# Reading a minibinder interface on an Enterococcus EIIA protein

An arginine on one of the target's helices stood out at this site. The starting binder met it with a salt bridge, a backbone hydrogen bond and side chains laid along its length. The target was a PTS EIIA type-2 domain-containing protein from Enterococcus, and the binder was a helical miniprotein of 90 residues.

Target sequence: MMNDNFFQVFLDQPFKDKESIQRFIAEFANRAEAEELIALLKQREKVGNTMIAEHVILPHLESPKIKQSQVLLIRLADPLDFDGKTPEVQLIIAILLKSNESQEIKKQIAQFTRRLADDEFLEKLLTAENEAHFYQLLAENN

Starting binder: SLRERVQELIAELAKSPEGDEAVEVIFFALIMGTDEHKEEAKAALAEFAKENKKFAKEYKEIIKILDKIPLTAIPVEDVFKAIREKKKQQ

Predicted complex (target, then binder):
């Protein structure tokens, strides 16, 4: 059975700016180290935009300060211009990787990211009616 | 360019189930973006080439390209787009 804590789904979220989203992600990963983790997210932005599809971004970080590797799926109540250059973001998929993580968990993350190249899968996530349906879509192995 | 060649190879692997595991390890390395994960991906591709001959040539070519260019030269966003474009050609 898939680890119940691997996917964390947050629908209809009222976030209105990048800073609040990054703080939510960082505090979820490790509240005590949130400022360091926010800095890592910002450092990744300097490499380039994380938009992987229309309406979808994939922020990610790896740190020994992350307590548990997880994928956060945050769907916004209202579309957001994430950074002034990334318009109409609706779904934020945040990858949190604990340093020195097991190969089994790394493989699960890799398998999930491969599915994100499927436009139909992304459209289903963007339009899922509720959390139960969203988790059902995540559990389907295609 | 080498960047475009590796993107084309990844997109070709993505068309067949036999290439899925290779695409997964490459995506993971591109997302994390460190030399450590790059070397892990290259090692996995070398093992795949030994275990399954269908894409062995493609895996070896990808390894050689990754020896020549940094991961930052291969934006993960562009790989996603390349895979989608290949699917539309089917």
């Amino acid at each position: 059975m898939m680890n119940d804590n691997f996917f964390q789904v947050f629908l209809d979220q009222p976030f209105k700016d990048k800073e609040s989203i990054q703080r939510f992600i960082a505090e979820f990963a490790n509240r005590a180290e949130a400022e360091e983790l926010i800095a890592l997210l910002k450092q990744r932005e300097k490499v380039g935009n994380t938009m992987i599809a229309e309406h979808v971004i994939l922020p990610h970080l790896e740190s020994p300060k992350i307590k548990q590797s997880q994928v956060l799926l945050i769907r916004l109540a209202d579309p957001l211009d994430f950074d002034g250059k990334t318009p109409e973001v609706q779904l934020i998929i945040a990858i949190l990787l604990k340093s020195n993580e097991s190969q089994e968990i790394k493989k699960q993350i890799a398998q999930f990211t491969r599915r994100l190249a499927d436009d139909e899968f992304l459209e289903k996530l963007l339009t899922a009616e509720n959390e139960a349906h969203f988790y059902q879509l995540l559990a389907e192995n295609n | 360019s080498l960047r475009e060649r590796v993107q084309e190879l990844i997109a070709e692997l993505a068309k067949s189930p036999e290439g899925d595991e290779a695409v997964e390890v490459i995506f993971f390395a591109l997302i994390m973006g460190t030399d450590e994960h790059k070397e892990e991906a290259k090692a996995a591709l070398a093992e795949f080439a030994k275990e399954n001959k269908k894409f062995a040539k493609e895996y070896k070519e990808i390894i050689k390209i990754l020896d020549k260019i940094p991961l930052t030269a291969i934006p993960v966003e562009d790989v996603f787009k390349a895979i989608r474009e290949k699917k539309k050609q089917q």

All structures and effects on binding here were judged by computer prediction, and none was measured. Each round edited the template, meaning the best binder so far, and was compared with it.

## 1. Ile31Ser + His37Glu

The binder's Ile31, on helix 2, nestled among target Leu58, His60, Ile95 and Thr113, while His37, on helix 3, hydrogen-bonded to target Glu62. Editing both ranked far worse. Glu37 found a salt bridge with target Lys106, but Ser31 only grazed its neighbors. Lost hydrophobic packing was a plausible cause, though the edits were not separated.

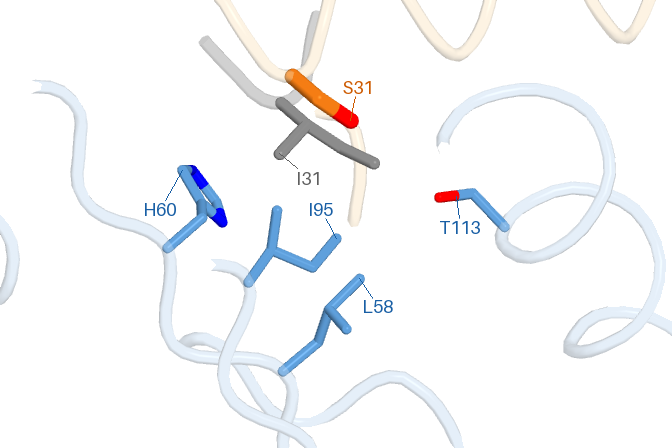
Ile31Ser, with the old side chain gray, the new one orange, and target Leu58, His60, Ile95 and Thr113 blue. Throughout, dashed lines are the polar contacts of just the one model drawn; the discussion ignores those that don't recur across predictions.

## 2. Ile83Gln

On binder helix 5, Ile83 rested against target Ala117. Glutamine there was predicted to impair binding. It hardly reached the alanine, whose methyl group probably suited a nonpolar partner better than an amide.

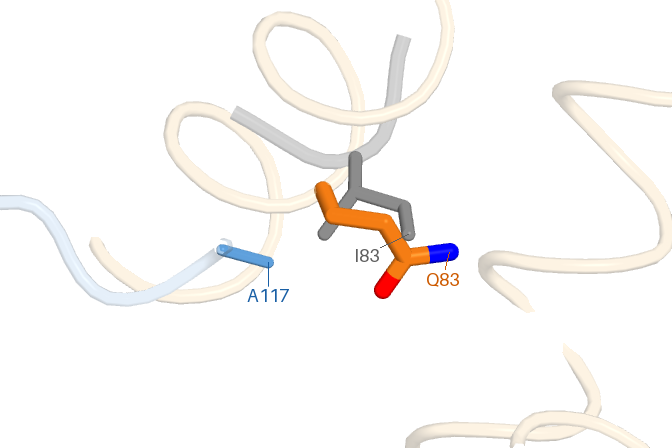
Ile83Gln beside target Ala117.

## 3. Ile31Tyr

This round put tyrosine where binder Ile31 had met target Leu58, His60, Ile95 and Thr113. The variant ranked worse. Tyr31 kept Leu58 and His60, including the backbone hydrogen bond, but lost Ile95 and Thr113, suggesting that a flat ring fitted less well than a branched chain.

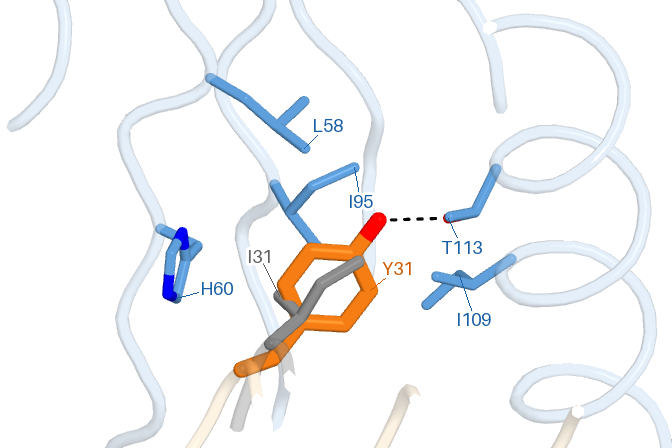
Ile31Tyr among target Leu58, His60, Ile95, Ile109 and Thr113.

## 4. Phe28Tyr + Ile31Tyr

The same tyrosine was paired with an edit at binder Phe28, which lay against target Leu97, Lys106, Ile109 and Ala110. Together they were computed to be strongly unfavorable. Tyr28 lost Leu97 and Ile109, and Tyr31 again missed target Thr113. Because Ile31Tyr alone had cost less, the extra hydroxyl at position 28 probably sat poorly on this greasy patch.

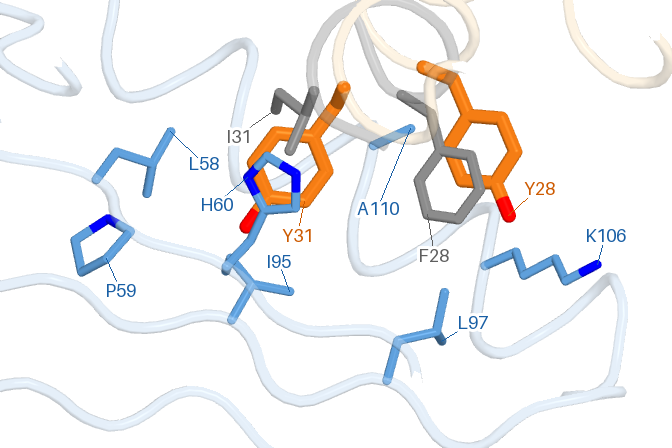
Phe28Tyr + Ile31Tyr near target Leu58, His60, Leu97, Lys106 and Ala110.

## 5. Glu24Tyr

Glu24 of binder helix 2 leaned on target Ala110, Gln111 and Arg114 without forming a salt bridge. With tyrosine in its place, the design ranked worse. The ring kept Gln111 and Arg114 but left Ala110, and binder Val23 slipped off Arg114. Bulk may have hindered the helices' close approach.

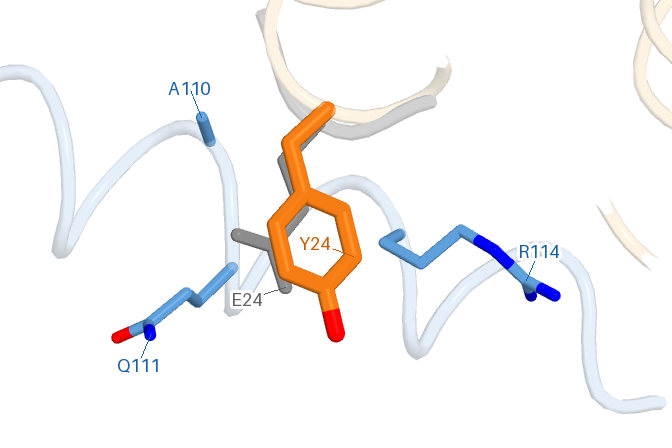
Glu24Tyr facing target Ala110, Gln111 and Arg114.

## 6. Phe80Lys

Phe80, on binder helix 5, covered target Ile52, Leu116 and Ala117. Lysine was predicted to impair binding severely. It hydrogen-bonded to the backbones of Ile52 and Leu116 and paired with target Asp119, but no longer packed against Ile52. Perhaps those bonds could not repay the lost packing and the cost of burying a compact charge.

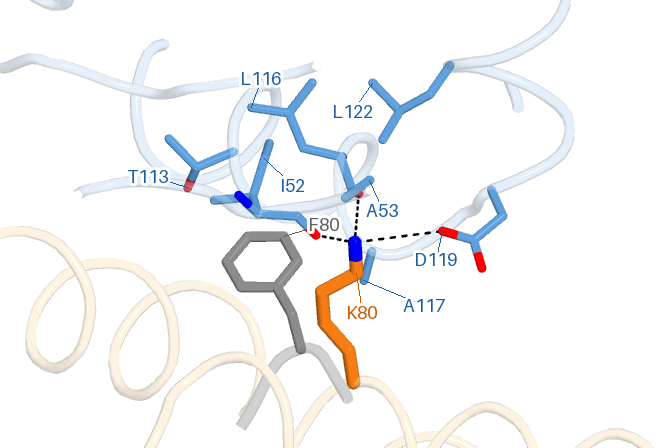
Phe80Lys with target Ile52, Leu116, Ala117 and Asp119.

## 7. Phe80Trp

Next, the binder's ring over target Ile52, Leu116 and Ala117 was enlarged to tryptophan. This edit ranked worse. Trp80 retained those partners and added target Leu58 and Thr113, while binder Phe27 lost Thr113. The large, rigid indole may have gained its contacts by crowding its neighbors.

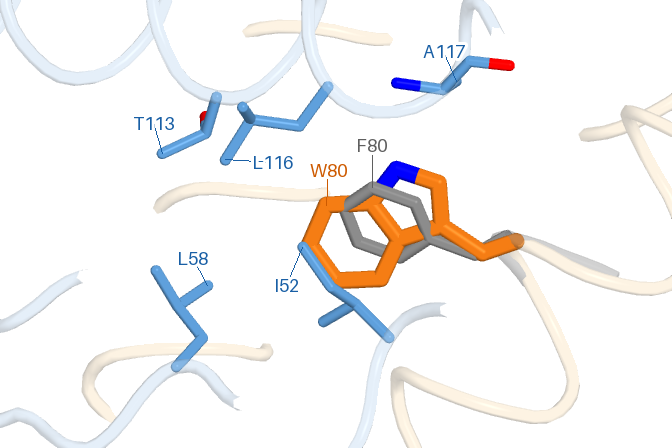
Phe80Trp against target Ile52, Leu58, Thr113, Leu116 and Ala117.

## 8. Val23Tyr

Tyrosine replaced binder Val23, which flanked target Arg114 from helix 2. The ranking barely moved. Tyr23 stayed on the arginine and hydrogen-bonded to target Thr113, but binder Glu24 and Phe27 lost Arg114, so gains and losses may have cancelled.

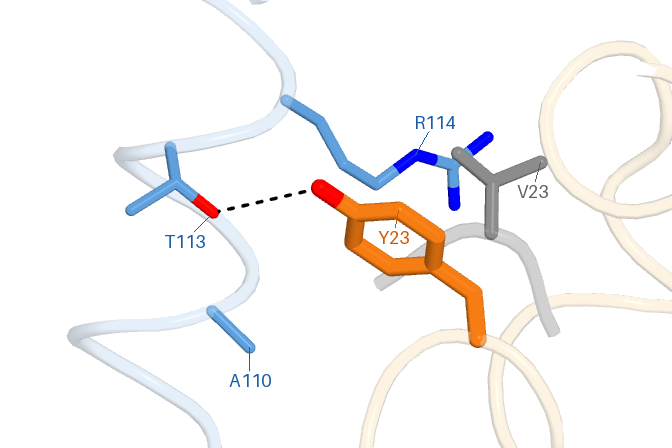
Val23Tyr near target Ala110, Thr113 and Arg114.

## 9. Glu40Asp

Binder Glu40, on helix 3, formed a salt bridge with target Lys106. Shortening it to aspartate was computed to be neutral. Asp40 scarcely reached the lysine, which suggested that the bridge contributed little.

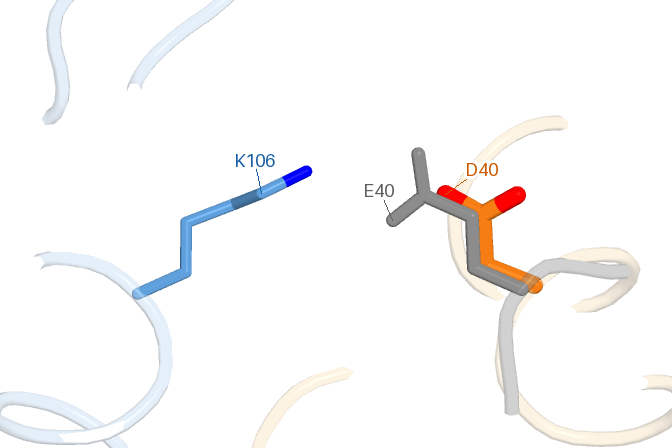
Glu40Asp opposite target Lys106.

## 10. His37Asp + Phe80Lys

These edits replaced binder His37, the partner of target Glu62, and Phe80, which sat over target Ile52, Leu116 and Ala117. The pair ranked far worse, and the binder shifted on the target. Asp37 lost the Glu62 bond, while Lys80 again reached target Asp119 and gave up packing on Ile52. Judging by round 6, the lysine could have accounted for the drop.

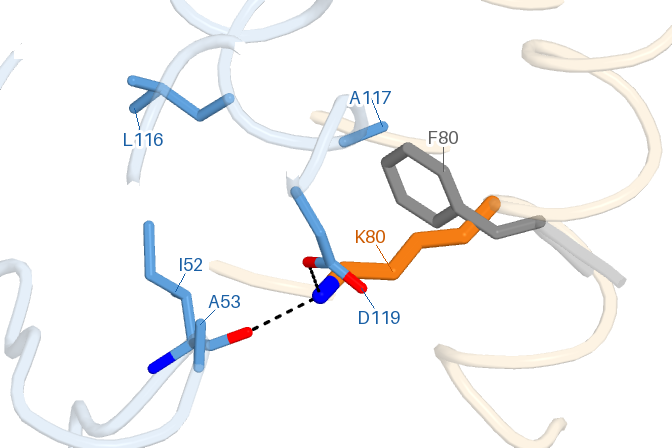
Phe80Lys near target Ile52, Leu116, Ala117 and Asp119, with the old binder laid onto the new pose.

## 11. Val23Asp + Arg84Met

Binder Val23 touched target Arg114, and Arg84, on helix 5, bonded to target Asp119 and the backbones of Ile52 and Leu116. The double edit was computed to be unfavorable. Asp23 gained a salt bridge with Arg114, while Met84 lay along target Ala117, Asp118 and Asp119. Losing the binder arginine's polar bonds may have mattered, but neither edit was tested alone.

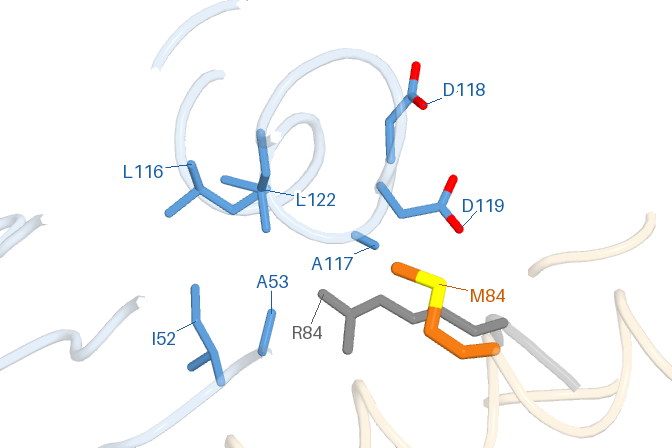
Arg84Met with target Ile52, Leu116, Ala117, Asp118 and Asp119.

## 12. Glu24Ala + His37Gln

Here binder Glu24, against target Ala110, Gln111 and Arg114, was trimmed, and His37, bonded to target Glu62, became glutamine. Predicted binding was essentially unchanged. Ala24 touched only Ala110, and Gln37 lost the hydrogen bond. Either both edits were harmless or their effects offset each other.

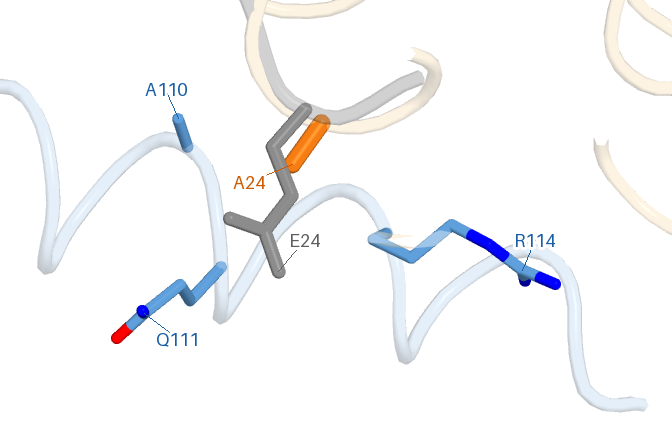
Glu24Ala beside target Ala110, Gln111 and Arg114.

## 13. Glu24Ala

Binder Glu24, still lying on target Ala110, Gln111 and Arg114, was now edited alone. The design ranked better and became the template. Ala24 packed against Ala110, and binder Lys87 traded an awkward closeness to Arg114 for a salt bridge with target Asp118. A small side chain probably let the helices settle together. By comparison, His37Gln appeared to have erased this benefit in round 12.

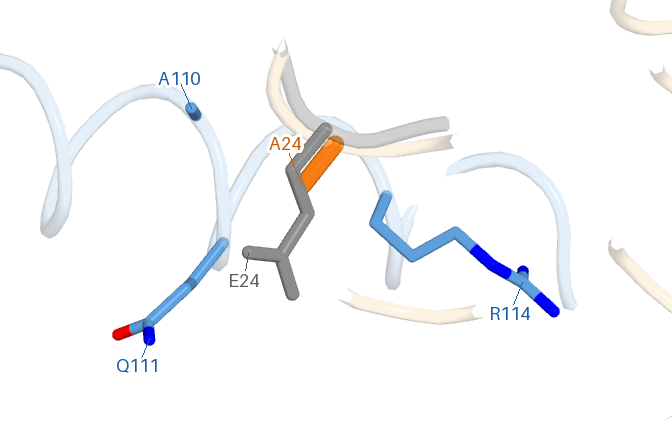
Glu24Ala facing target Ala110, Gln111 and Arg114.

## 14. Phe80Arg

On the Ala24 template, arginine replaced the phenylalanine covering target Ile52, Leu116 and Ala117. The edit was predicted to improve binding and was carried forward. Arg80 hydrogen-bonded to the backbones of Ile52 and Leu116 and formed a salt bridge with target Asp119. Lysine had done likewise on the earlier template, but arginine also preserved packing on Ile52. Its longer reach and flat guanidinium group may have let it serve both roles.

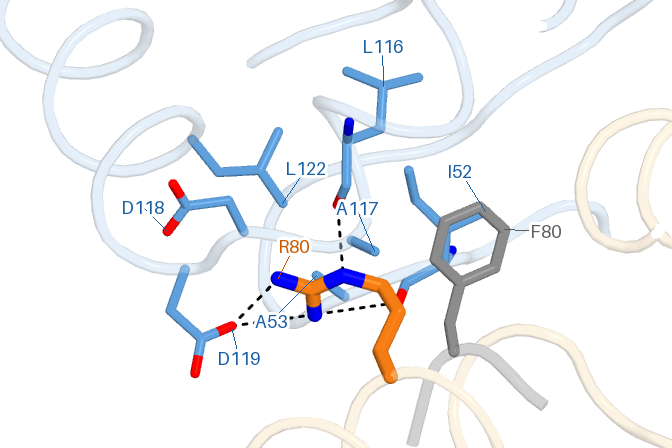
Phe80Arg among target Ile52, Leu116, Ala117 and Asp119.

## 15. Phe27Ile + Ile31Gln

In this template, binder Phe27 reached from helix 2 to target Thr113, Leu116 and Ala117, and Ile31 touched target Leu58 and Thr113. Changing both ranked worse. Ile27 lay on Thr113 and target Arg114, Gln31 lost Thr113, and binder Arg80 let go of target Ile52. Polarity at position 31 was a reasonable but unproven suspect.

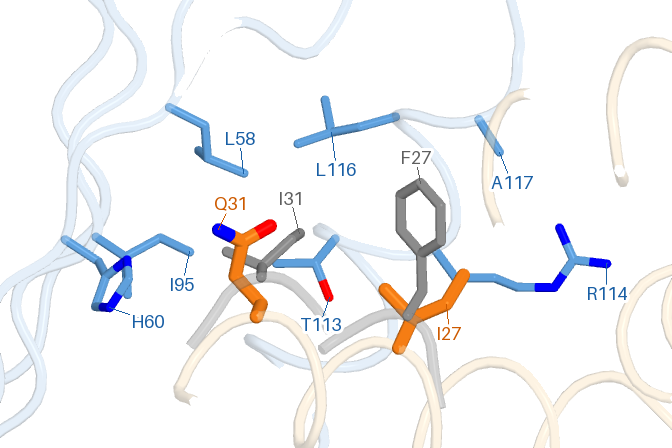
Phe27Ile + Ile31Gln near target Leu58, His60, Thr113, Arg114 and Leu116.

## 16. Val23Met

Methionine was tried at binder Val23, alongside target Arg114. It ranked level with the template. Met23 made the same contact, so its extra length apparently offered little.

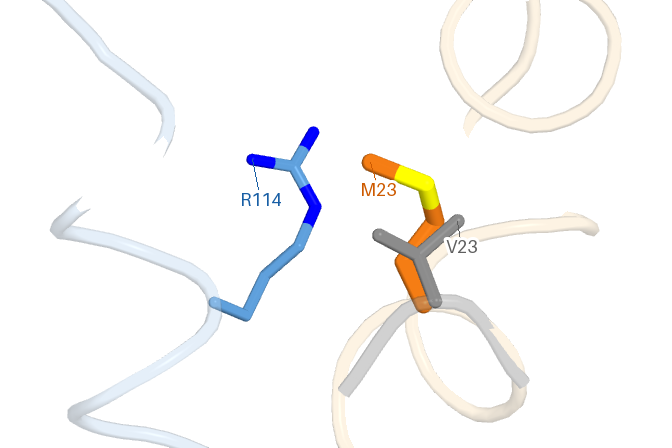
Val23Met alongside target Arg114.

## 17. Ile31Val

This edit removed one carbon from binder Ile31, which packed against target Leu58 and Thr113 and made a backbone hydrogen bond to His60. The change was computed to be unfavorable. Val31 held only Leu58, suggesting that this position needed isoleucine's reach as well as its hydrophobicity.

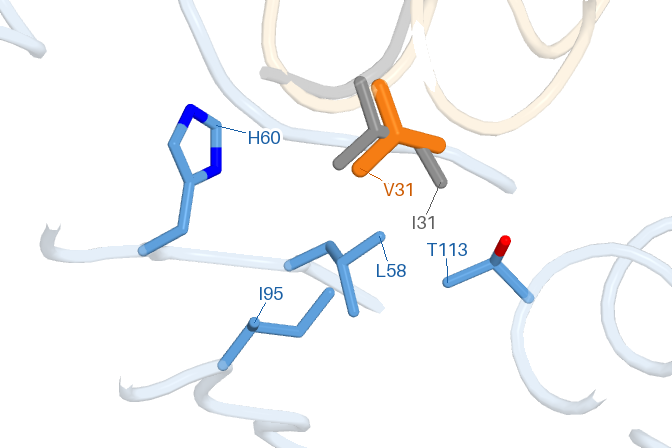
Ile31Val among target Leu58, His60, Ile95 and Thr113.

## 18. Phe27Leu + Arg84Val

Binder Phe27 contacted target Thr113, Leu116 and Ala117, while Arg84 by now retained only its salt bridge with target Asp119. The pair ranked better, and both edits entered the template. Leu27 settled on target Thr113 and Arg114, Val84 rested on Asp119, and binder Ala14 regained its backbone hydrogen bond to Arg114. With binder Arg80 already serving Asp119, a second arginine may have been redundant, although the credit could not be divided between the edits.

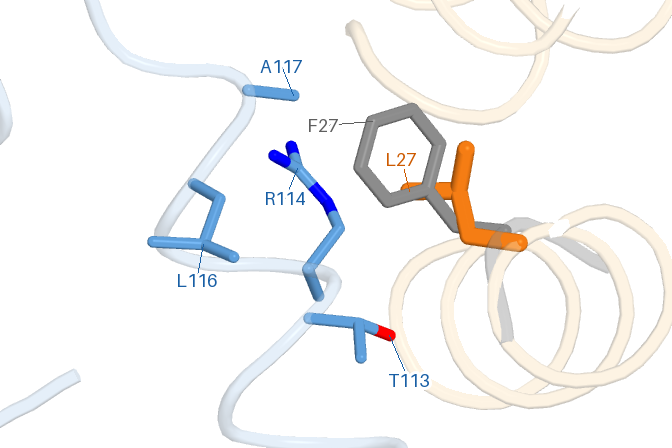
Phe27Leu with target Thr113, Arg114, Leu116 and Ala117.

## 19. Arg3Lys

Arg3, on binder helix 1, had no lasting contact with the target. Lysine left predicted binding about where it was. It found no partner either, as expected away from the interface, and the template stood.

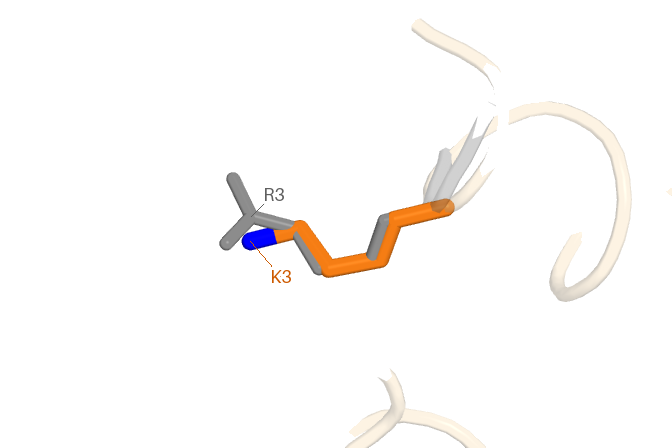
Arg3Lys, with no target residue near enough to draw.

## What the target asked of a binder

The best design came from round 18 and carried Glu24Ala + Phe27Leu + Phe80Arg + Arg84Val. It ranked far better than the start, with a confidently predicted interface.

Final binder: SLRERVQELIAELAKSPEGDEAVAVILFALIMGTDEHKEEAKAALAEFAKENKKFAKEYKEIIKILDKIPLTAIPVEDVRKAIVEKKKQQ

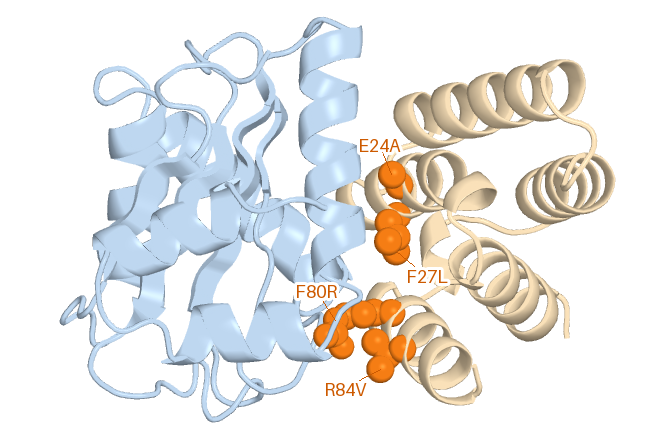
The final complex, with the target pale blue, the binder pale orange and side chains that differ from the start as orange spheres.

Along binder helix 2, the predictions favored closely fitted nonpolar side chains: alanine at 24 against target Ala110, phenylalanine at 28 over target Ile109, and isoleucine at 31 between target Leu58, His60 and Thr113. Target Arg114 was held by binder Ala14, Asp20, Val23 and Leu27, with that leucine supported only in combination with Val84. On helix 3, histidine at 37 seemed worth keeping for target Glu62.

On helix 5, the predictions favored arginine at 80, which combined packing on target Ile52 with bonds to the Leu116 backbone and Asp119, and isoleucine at 83 against target Ala117. Binder positions 3 and 40 tolerated conservative edits, and 23 accepted methionine or tyrosine. The choices to avoid, by these predictions, were tyrosine at 24 and probably at 28, a smaller, polar or aromatic residue at 31, lysine or tryptophan at 80, and glutamine at 83.